# Reading a minibinder's interface with a DUF2000 protein

The starting design is a helical minibinder of 90 residues that lays its second and third helices against the target, a DUF2000 domain-containing protein.

Target sequence: MGNGTEKKCVMVVDTGLPVGLAVNAAAVLAVTLGRRIESIVGPDIADASGGLHIGLVDIPIPVLRADTEVLGGVRSRAVATDGLLVVGFTDVAQTSKTYEDYTERTAASAPEDLRYLGVALYGDKKLVNKLTGSLPLLR

Starting design: SELSDEERAEIVKVVLALFAEAKEVAEEEGNELEAKEIGDQIDLIAEELGDAEFYADLFRNMLEVLESYGDTDSDIYAEGKEELEELEAQ

Predicted structure:
């Protein structure tokens, strides 16, 4: 009975990405989430010898997969859902050399032309599950 | 097409059994993250009403999971395949 609403974090990546690019998309999303979600990282810990290990994220983050069209739909519904933090990673983000280039190219894009290669969702577990619960894990 | 309460209940029974098999296999293989996610999906299925497309997606995805573990000789795998075929025939 410690909390009234359980939070969940998931990532969805494009099923067609080579593993290196899928890992990169998840890494970029994770760094962004780490800044936006207070206290998501647990404390430093010690091993049996007393050696210190820097704390890691203290919740699971399953990485799911979807084709491009499904992933775009999940992103759209998530943004329309109150109470969810949604972070998107587009093909423009992946291919831009600088944040300035990313900014300019994104500003020039119609929403329907942005292809989401990854999306991270954080919020109420029931809301997250409703949006993503039919999707398989990335394997 | 829209599912009757009776049709949905029959579908849910089979899909939950399929997910339970997949969760057990993931646990046996040491994939605790996958087993936990499947558990969350079981809770979703038990709590939410879906349409035919929702259940078809669930069957398709979990049959793939069982295939990835090589668990394709079970009665529940065969039954899941049959249910998916029926849903797709609508």
């Amino acid at each position: 009975m410690g909390n009234g609403t359980e939070k969940k974090c998931v990532m969805v990546v494009d099923t067609g990405l080579p593993v290196g690019l899928a890992v990169n998309a998840a890494a970029v999303l994770a760094v962004t989430l780490g800044r936006r979600i207070e206290s998501i990282v647990g404390p430093d810990i010690a091993d049996a010898s007393g050696g210190l290990h820097i704390g890691l994220v203290d919740i699971p983050i399953p990485v799911l997969r979807a084709d491009t069209e499904v992933l775009g739909g999940v992103r759209s519904r998530a943004v329309a859902t109150d109470g969810l933090l949604v972070v998107g990673f587009t093909d423009v983000a992946q291919t831009s050399k600088t944040y300035e280039d990313y900014t300019e190219r994104t500003a020039a894009s119609a929403p329907e032309d942005l292809r989401y290669l990854g999306v991270a969702l954080y919020g109420d577990k029931k809301l997250v599950n409703k949006l993503t619960g039919s999707l398989p894990l990335l394997r | 097409s829209e599912l009757s309460d009776e049709e949905r209940a029959e579908i849910v029974k089979v899909v939950l059994a399929l997910f339970a098999e997949a969760k057990e296999v993931a646990e046996e293989e040491g994939n605790e993250l996958e087993a936990k996610e499947i558990g969350d999906q079981i809770d979703l299925i038990a709590e939410e009403l879906g349409d035919a497309e929702f259940y078809a997606d669930l069957f398709r995805n979990m049959l793939e999971v069982l295939e990835s573990y090589g668990d394709t000789d079970s009665d529940i795998y065969a039954e899941g395949k049959e249910e998916l075929e029926e849903l797709e025939a609508q």

Every structure and binding effect described here is computed, not measured.

Binder helix 2 offers acidic side chains to the target's Lys8, Lys125 and Arg139, while its Leu33 and Leu44 rest against the target's Pro62 and Gly133, respectively. Just beyond that helix, binder Glu48 pairs with target Lys130. Helix 3 runs past the target loop bearing Ser134 and Pro136 and reaches the target's Arg65 and Arg139.

## Trial 1: p.Glu37Leu

Binder Glu37, in helix 2, forms a salt bridge with target Lys8 and lies against Leu64 and Leu137. How does a leucine fare among these neighbors?

Prediction: The substitution is computed to be unfavorable and is dropped. No reliable bound arrangement emerges, but a plausible cause is that leucine cannot pair with the lysine's positive charge.

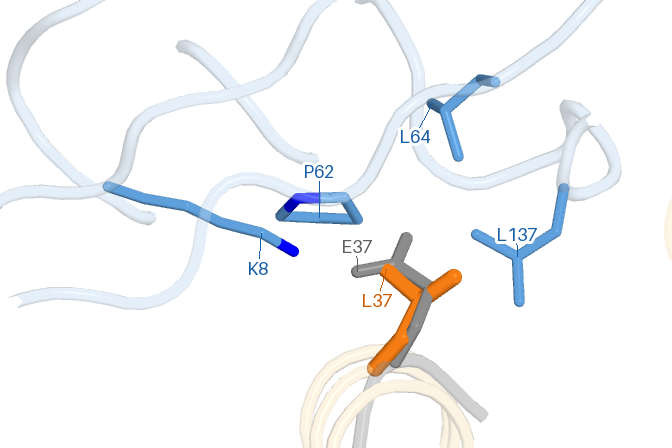
Binder p.Glu37Leu, with the old side chain gray, the new one orange, and target Lys8, Pro62, Leu64 and Leu137 blue. Dashes in these pictures mark polar contacts in a single prediction; the text counts only contacts that most of the models share.

## Trial 2: p.Glu37Asp

Aspartate keeps the charge that binder Glu37 presents to target Lys8, on a side chain one carbon shorter. Does length matter?

Prediction: Predicted affinity decreases, so Glu37 stays. The variant cannot be placed on the target with confidence. Together with the leucine result, this suggests that the position needs both charge and reach.

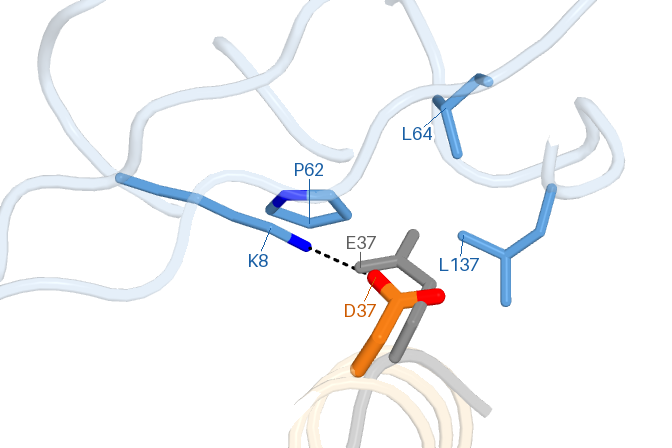
Binder p.Glu37Asp beside target Lys8, Pro62, Leu64 and Leu137.

## Trial 3: p.Leu49Pro

Binder Leu49 sits in a loop and makes no consistent contact with the target. What happens when proline restricts the backbone here?

Prediction: Predicted affinity is essentially unchanged, and leucine is retained. Proline also stays clear of the target, and the loop apparently accommodates it, although binder Gln41 loses its hydrogen bond to the backbone of target Leu135.

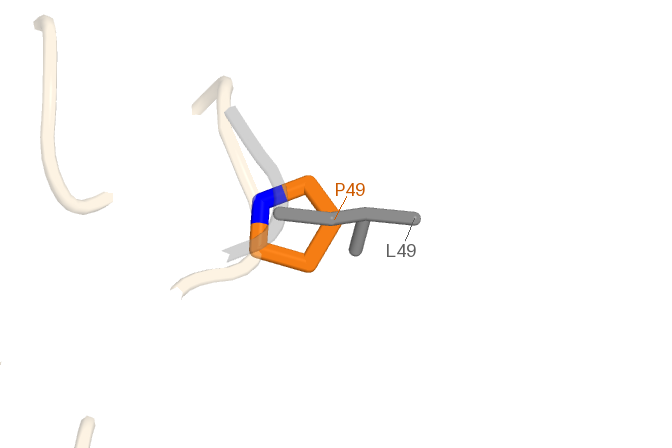
Binder p.Leu49Pro, with no target residue near enough to draw.

## Trial 4: p.Glu34Tyr

In helix 2, binder Glu34 leans on target Leu137 and forms a salt bridge with Arg139. What does an aromatic ring do in its place?

Prediction: The variant is predicted to bind far more weakly and is discarded. Its position on the target is uncertain. Tyrosine can stack against arginine, but here that seems a poor replacement for an opposite charge.

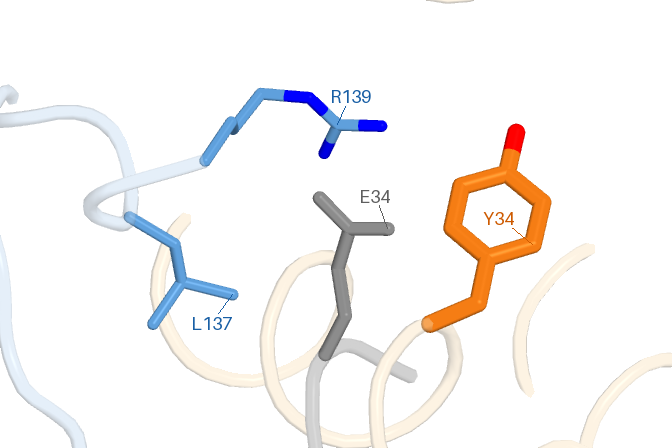
Binder p.Glu34Tyr, laid onto the earlier design's pose, with target Leu137 and Arg139.

## Trial 5: p.Asp40Lys

Binder Asp40, also in helix 2, forms salt bridges with target Lys8 and Lys125. What follows from reversing its charge?

Prediction: Predicted affinity decreases sharply, and Asp40 is kept. No dependable complex is found. The likely reason is that the new lysine turns attraction to the target's lysines into repulsion.

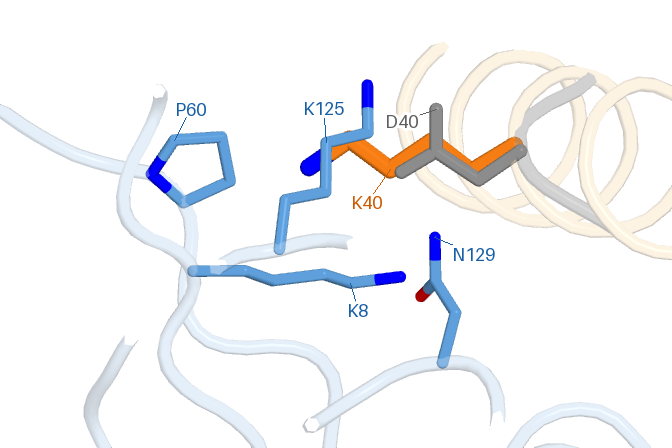
Binder p.Asp40Lys, superimposed on the earlier design's pose, with target Lys8, Pro60, Lys125 and Asn129.

## Trial 6: p.Gln41Arg

From helix 2, binder Gln41 rests on target Gly133 and hydrogen-bonds to the backbone of Gly133 and Leu135. How does arginine compare?

Prediction: The substitution is computed to be neutral, leaving the starting design as the best design so far. Arginine makes the same contacts, presumably because it too donates hydrogen bonds. Nearby, binder Glu37 loses its packing against target Leu64 and Leu137.

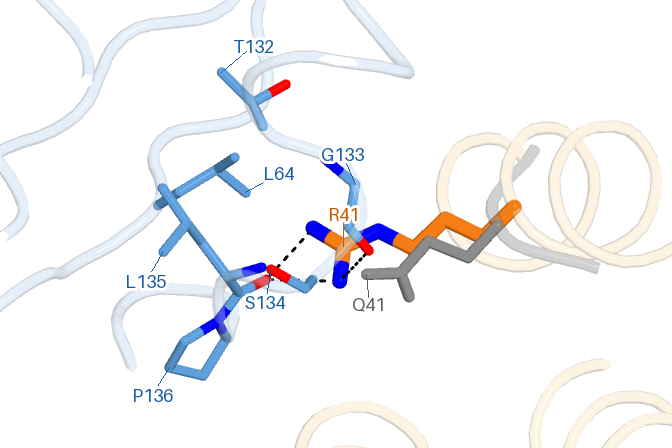
Binder p.Gln41Arg near target Leu64 and the stretch from Thr132 to Pro136.

## Trial 7: p.Lys36Tyr

Binder Lys36, in helix 2, touches target Pro60 and lies near the similarly charged Lys125. What is the effect of tyrosine here?

Prediction: The variant is predicted to bind more tightly and becomes the best design so far. Tyr36 lies against target Lys8, Pro60 and Pro62. Binder Leu33 also gains contact with target Ile61, and binder Asp40 with target Asn129. Aromatic rings suit proline surfaces, so better packing and relief of charge repulsion may both contribute.

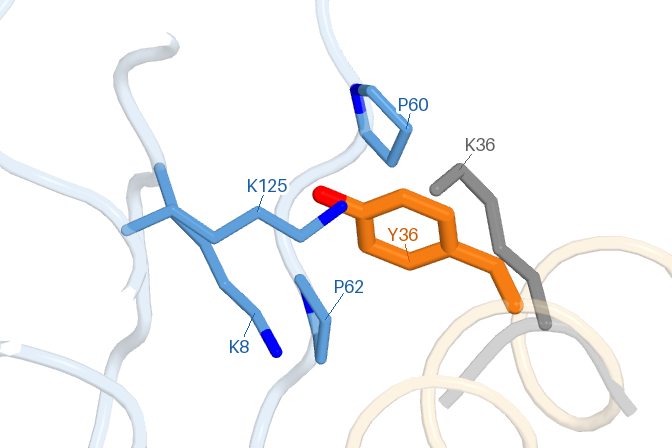
Binder p.Lys36Tyr among target Lys8, Pro60, Pro62 and Lys125.

## Trial 8: p.Asp57Ala

Binder Asp57 lies in helix 3, without lasting contact to the target. Does trimming it to alanine make a difference?

Prediction: Predicted affinity increases, and Ala57 is carried forward with Tyr36. Alanine only grazes target Ser134, while binder Leu44 picks up contact with target Asn129. These contacts explain little. Alanine may instead help by stabilizing the helix or by removing a charge from the interface's edge.

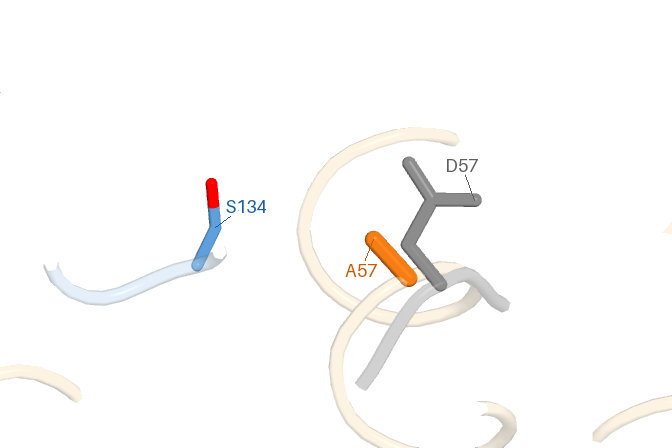
Binder p.Asp57Ala next to target Ser134.

## Trial 9: p.Ser68Asp

Binder Ser68, in helix 3, hydrogen-bonds to target Arg139. What comes of offering that arginine a negative charge?

Prediction: Computed binding stays about the same, and the substitution is not adopted. Asp68 does settle against Arg139 and form a salt bridge. Perhaps the cost of shedding water offsets the attraction, particularly as binder Glu34 already pairs with this arginine.

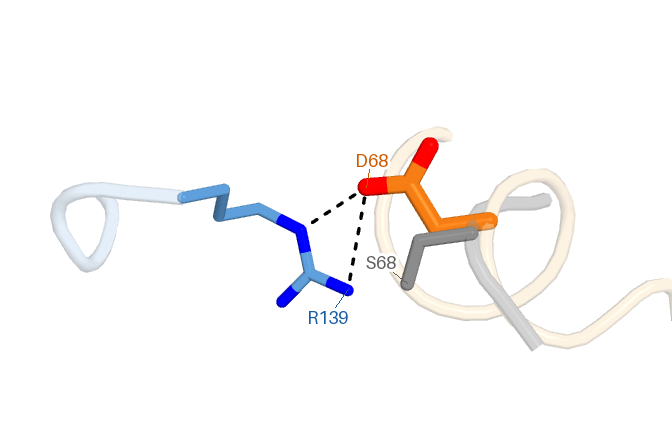
Binder p.Ser68Asp beside target Arg139.

## Trial 10: p.Ala57Leu

Binder Ala57 just brushes target Ser134. How does a larger nonpolar side chain fare at this spot in helix 3?

Prediction: The substitution is computed to be unfavorable, so alanine remains. Leucine makes only the same glancing contact, and binder Leu44 loses touch with target Asn129. Since alanine outperforms both aspartate and leucine, small size may be what counts.

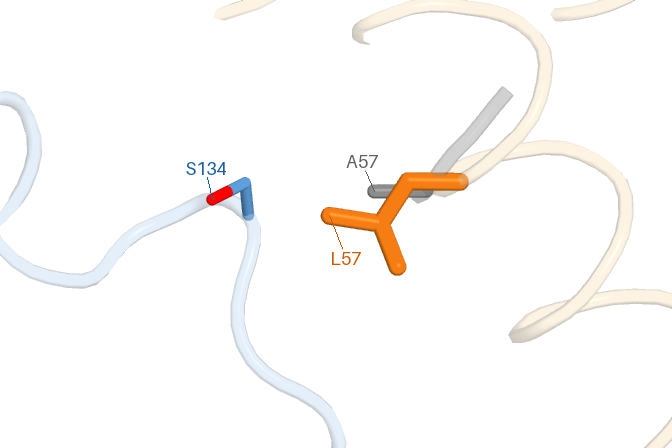
Binder p.Ala57Leu next to target Ser134.

## Trial 11: p.Leu33Pro

Binder Leu33, in helix 2, now covers target Pro60, Ile61 and Pro62. What does proline do here?

Prediction: The variant is predicted to bind more weakly and is set aside. Pro33 holds no consistent contact with the target. The lost nonpolar packing probably matters, and proline, lacking a backbone amide hydrogen, may also disturb the helix.

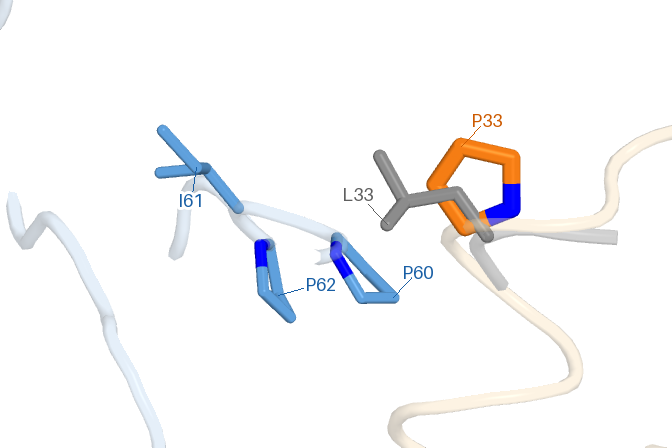
Binder p.Leu33Pro with target Pro60, Ile61 and Pro62.

## Trial 12: p.Glu34Lys, p.Gln41Ile and p.Glu64Gln

On binder helix 2, Glu34 meets target Leu137 and Arg139, and Gln41 bonds to the target backbone at Gly133 and Leu135. On helix 3, Glu64 forms a salt bridge with target Arg65. What happens when they become lysine, isoleucine and glutamine, respectively?

Prediction: The combination is computed to be strongly unfavorable, and none of it is kept. No trustworthy pose results. Lysine could repel Arg139, isoleucine's side chain cannot hydrogen-bond, and glutamine cannot form a salt bridge, but this trial does not separate their effects.

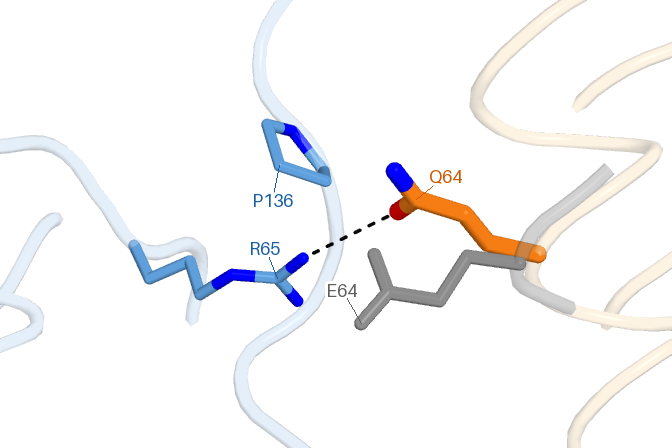
Binder p.Glu64Gln with target Arg65 and Pro136.

## Trial 13: p.Leu33Ile, p.Phe54His and p.Ser68Ile

Binder Leu33 lies over the target loop from Pro60 to Pro62. In binder helix 3, Phe54 rests against target Ser134, and Ser68 hydrogen-bonds to target Arg139. How do isoleucine, histidine and isoleucine fare together in these places?

Prediction: Predicted affinity increases, and all three substitutions join the best design so far. Ile33 contacts target Pro60, Pro62 and Leu137, His54 skims Ser134, and Ile68 lies along Arg139. That arginine gains a hydrogen bond with binder Asn61 and a salt bridge with binder Glu64.

Meanwhile, binder Glu37 loses contact with target Pro62 and Leu137, and binder Leu44 with target Asn129. Fuller engagement of Arg139 may outweigh these losses, though no single substitution can be credited.

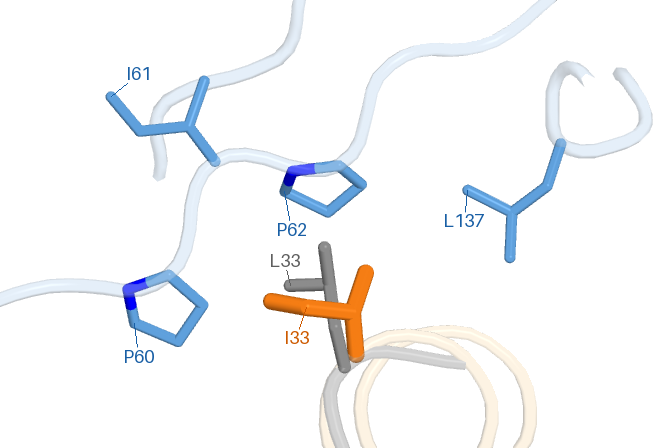
Binder p.Leu33Ile with target Pro60, Ile61, Pro62 and Leu137.

## Trial 14: p.His54Phe

Binder His54 scarcely reaches target Ser134. What does restoring phenylalanine do while both new isoleucines stay?

Prediction: Predicted affinity hardly moves, so His54 is retained. Phenylalanine again rests against Ser134, with no evident benefit. The preceding gain therefore probably comes from Ile33, Ile68 or both.

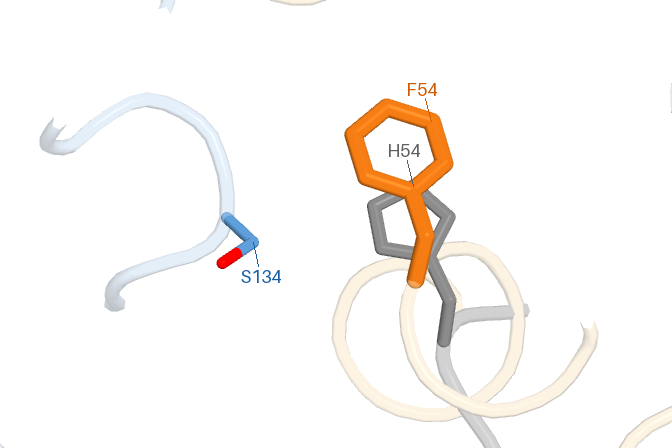
Binder p.His54Phe beside target Ser134.

## Trial 15: p.Glu34Gln

Binder Glu34 still touches target Leu137 and pairs with Arg139. Glutamine has nearly the same shape, with a neutral amide at its tip. How does it compare?

Prediction: The variant is predicted to bind much more weakly, and Glu34 stays. Its placement on the target is unresolved. With tyrosine and now this close mimic both faring badly, the negative charge appears to be the key feature.

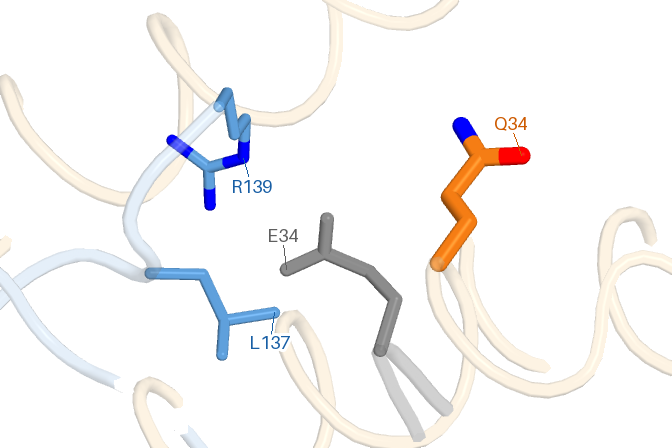
Binder p.Glu34Gln, overlaid on the earlier design's pose, with target Leu137 and Arg139.

## Trial 16: p.Glu37Leu

In the best design so far, binder Glu37 pairs with target Lys8 and touches Leu64. How does leucine fare now that binder Ile33 and Tyr36 are nearby?

Prediction: Predicted affinity decreases steeply, and glutamate is kept. Again no reliable complex emerges. The altered surroundings do not seem to compensate for losing the salbridge partner of Lys8.

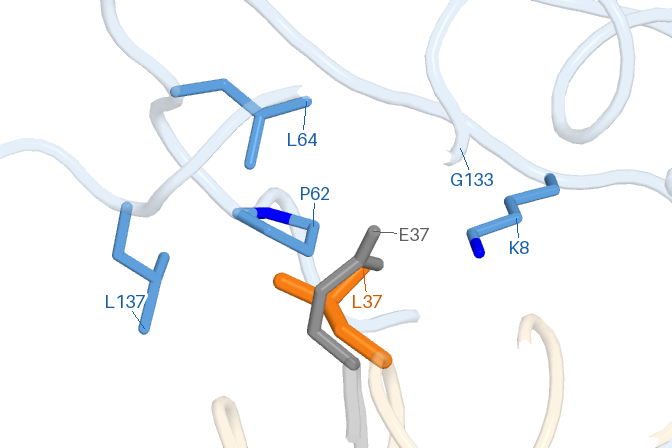
Binder p.Glu37Leu among target Lys8, Pro62, Leu64, Gly133 and Leu137.

## Trial 17: p.Glu82Ala

Binder Glu82, in helix 4, has no persistent contact with the target. Does alanine here make a difference?

Prediction: The substitution is computed to be neutral and is not carried forward. Ala82 does not engage the target either, and the position is probably too remote to matter.

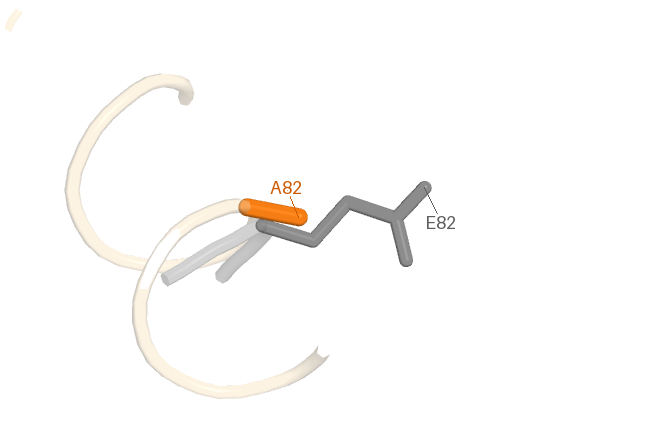
Binder p.Glu82Ala, with no target residue close enough to show.

## The final design and what the target wants

The best design overall comes from trial 13 and carries p.Leu33Ile, p.Lys36Tyr, p.Phe54His, p.Asp57Ala and p.Ser68Ile. It is predicted to bind far more tightly than the starting design, and its interface is modelled with confidence.

Final design: SELSDEERAEIVKVVLALFAEAKEVAEEEGNEIEAYEIGDQIDLIAEELGDAEHYAALFRNMLEVLEIYGDTDSDIYAEGKEELEELEAQ

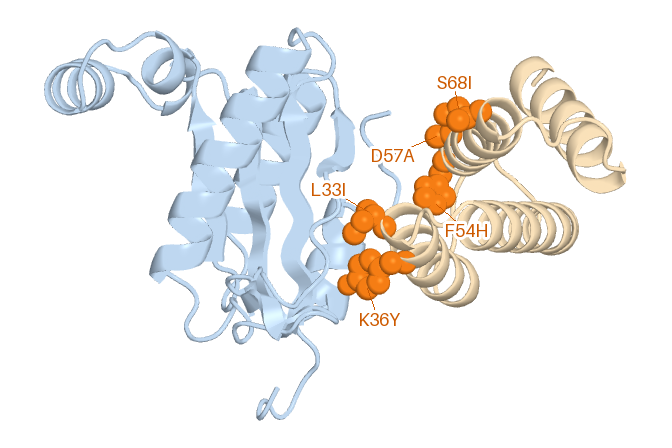
The final complex, with the target pale blue, the binder pale orange, and side chains that differ from the start as orange spheres.

The predictions favor an acidic face on binder helix 2: Glu34 for target Arg139, Glu37 for Lys8, and Asp40 for Lys8 and Lys125. Beside these charges, they favor covering the target's Pro60 and Pro62 with a branched nonpolar residue at binder position 33 and tyrosine at 36. A hydrogen-bond donor at 41, glutamine or arginine, suits the target backbone at Gly133 and Leu135, with binder Leu44 packed alongside.

On binder helix 3, the favored design has a small residue at 57 and surrounds target Arg139 with Asn61, Glu64 and Ile68, while Glu64 also pairs with target Arg65. Binder positions 49, 54 and 82 tolerate the alternatives tried.

The predictions argue against neutralizing Glu34 or Glu37, shortening Glu37, placing a positive charge at 36 or 40, introducing proline at 33, or adding bulk at 57.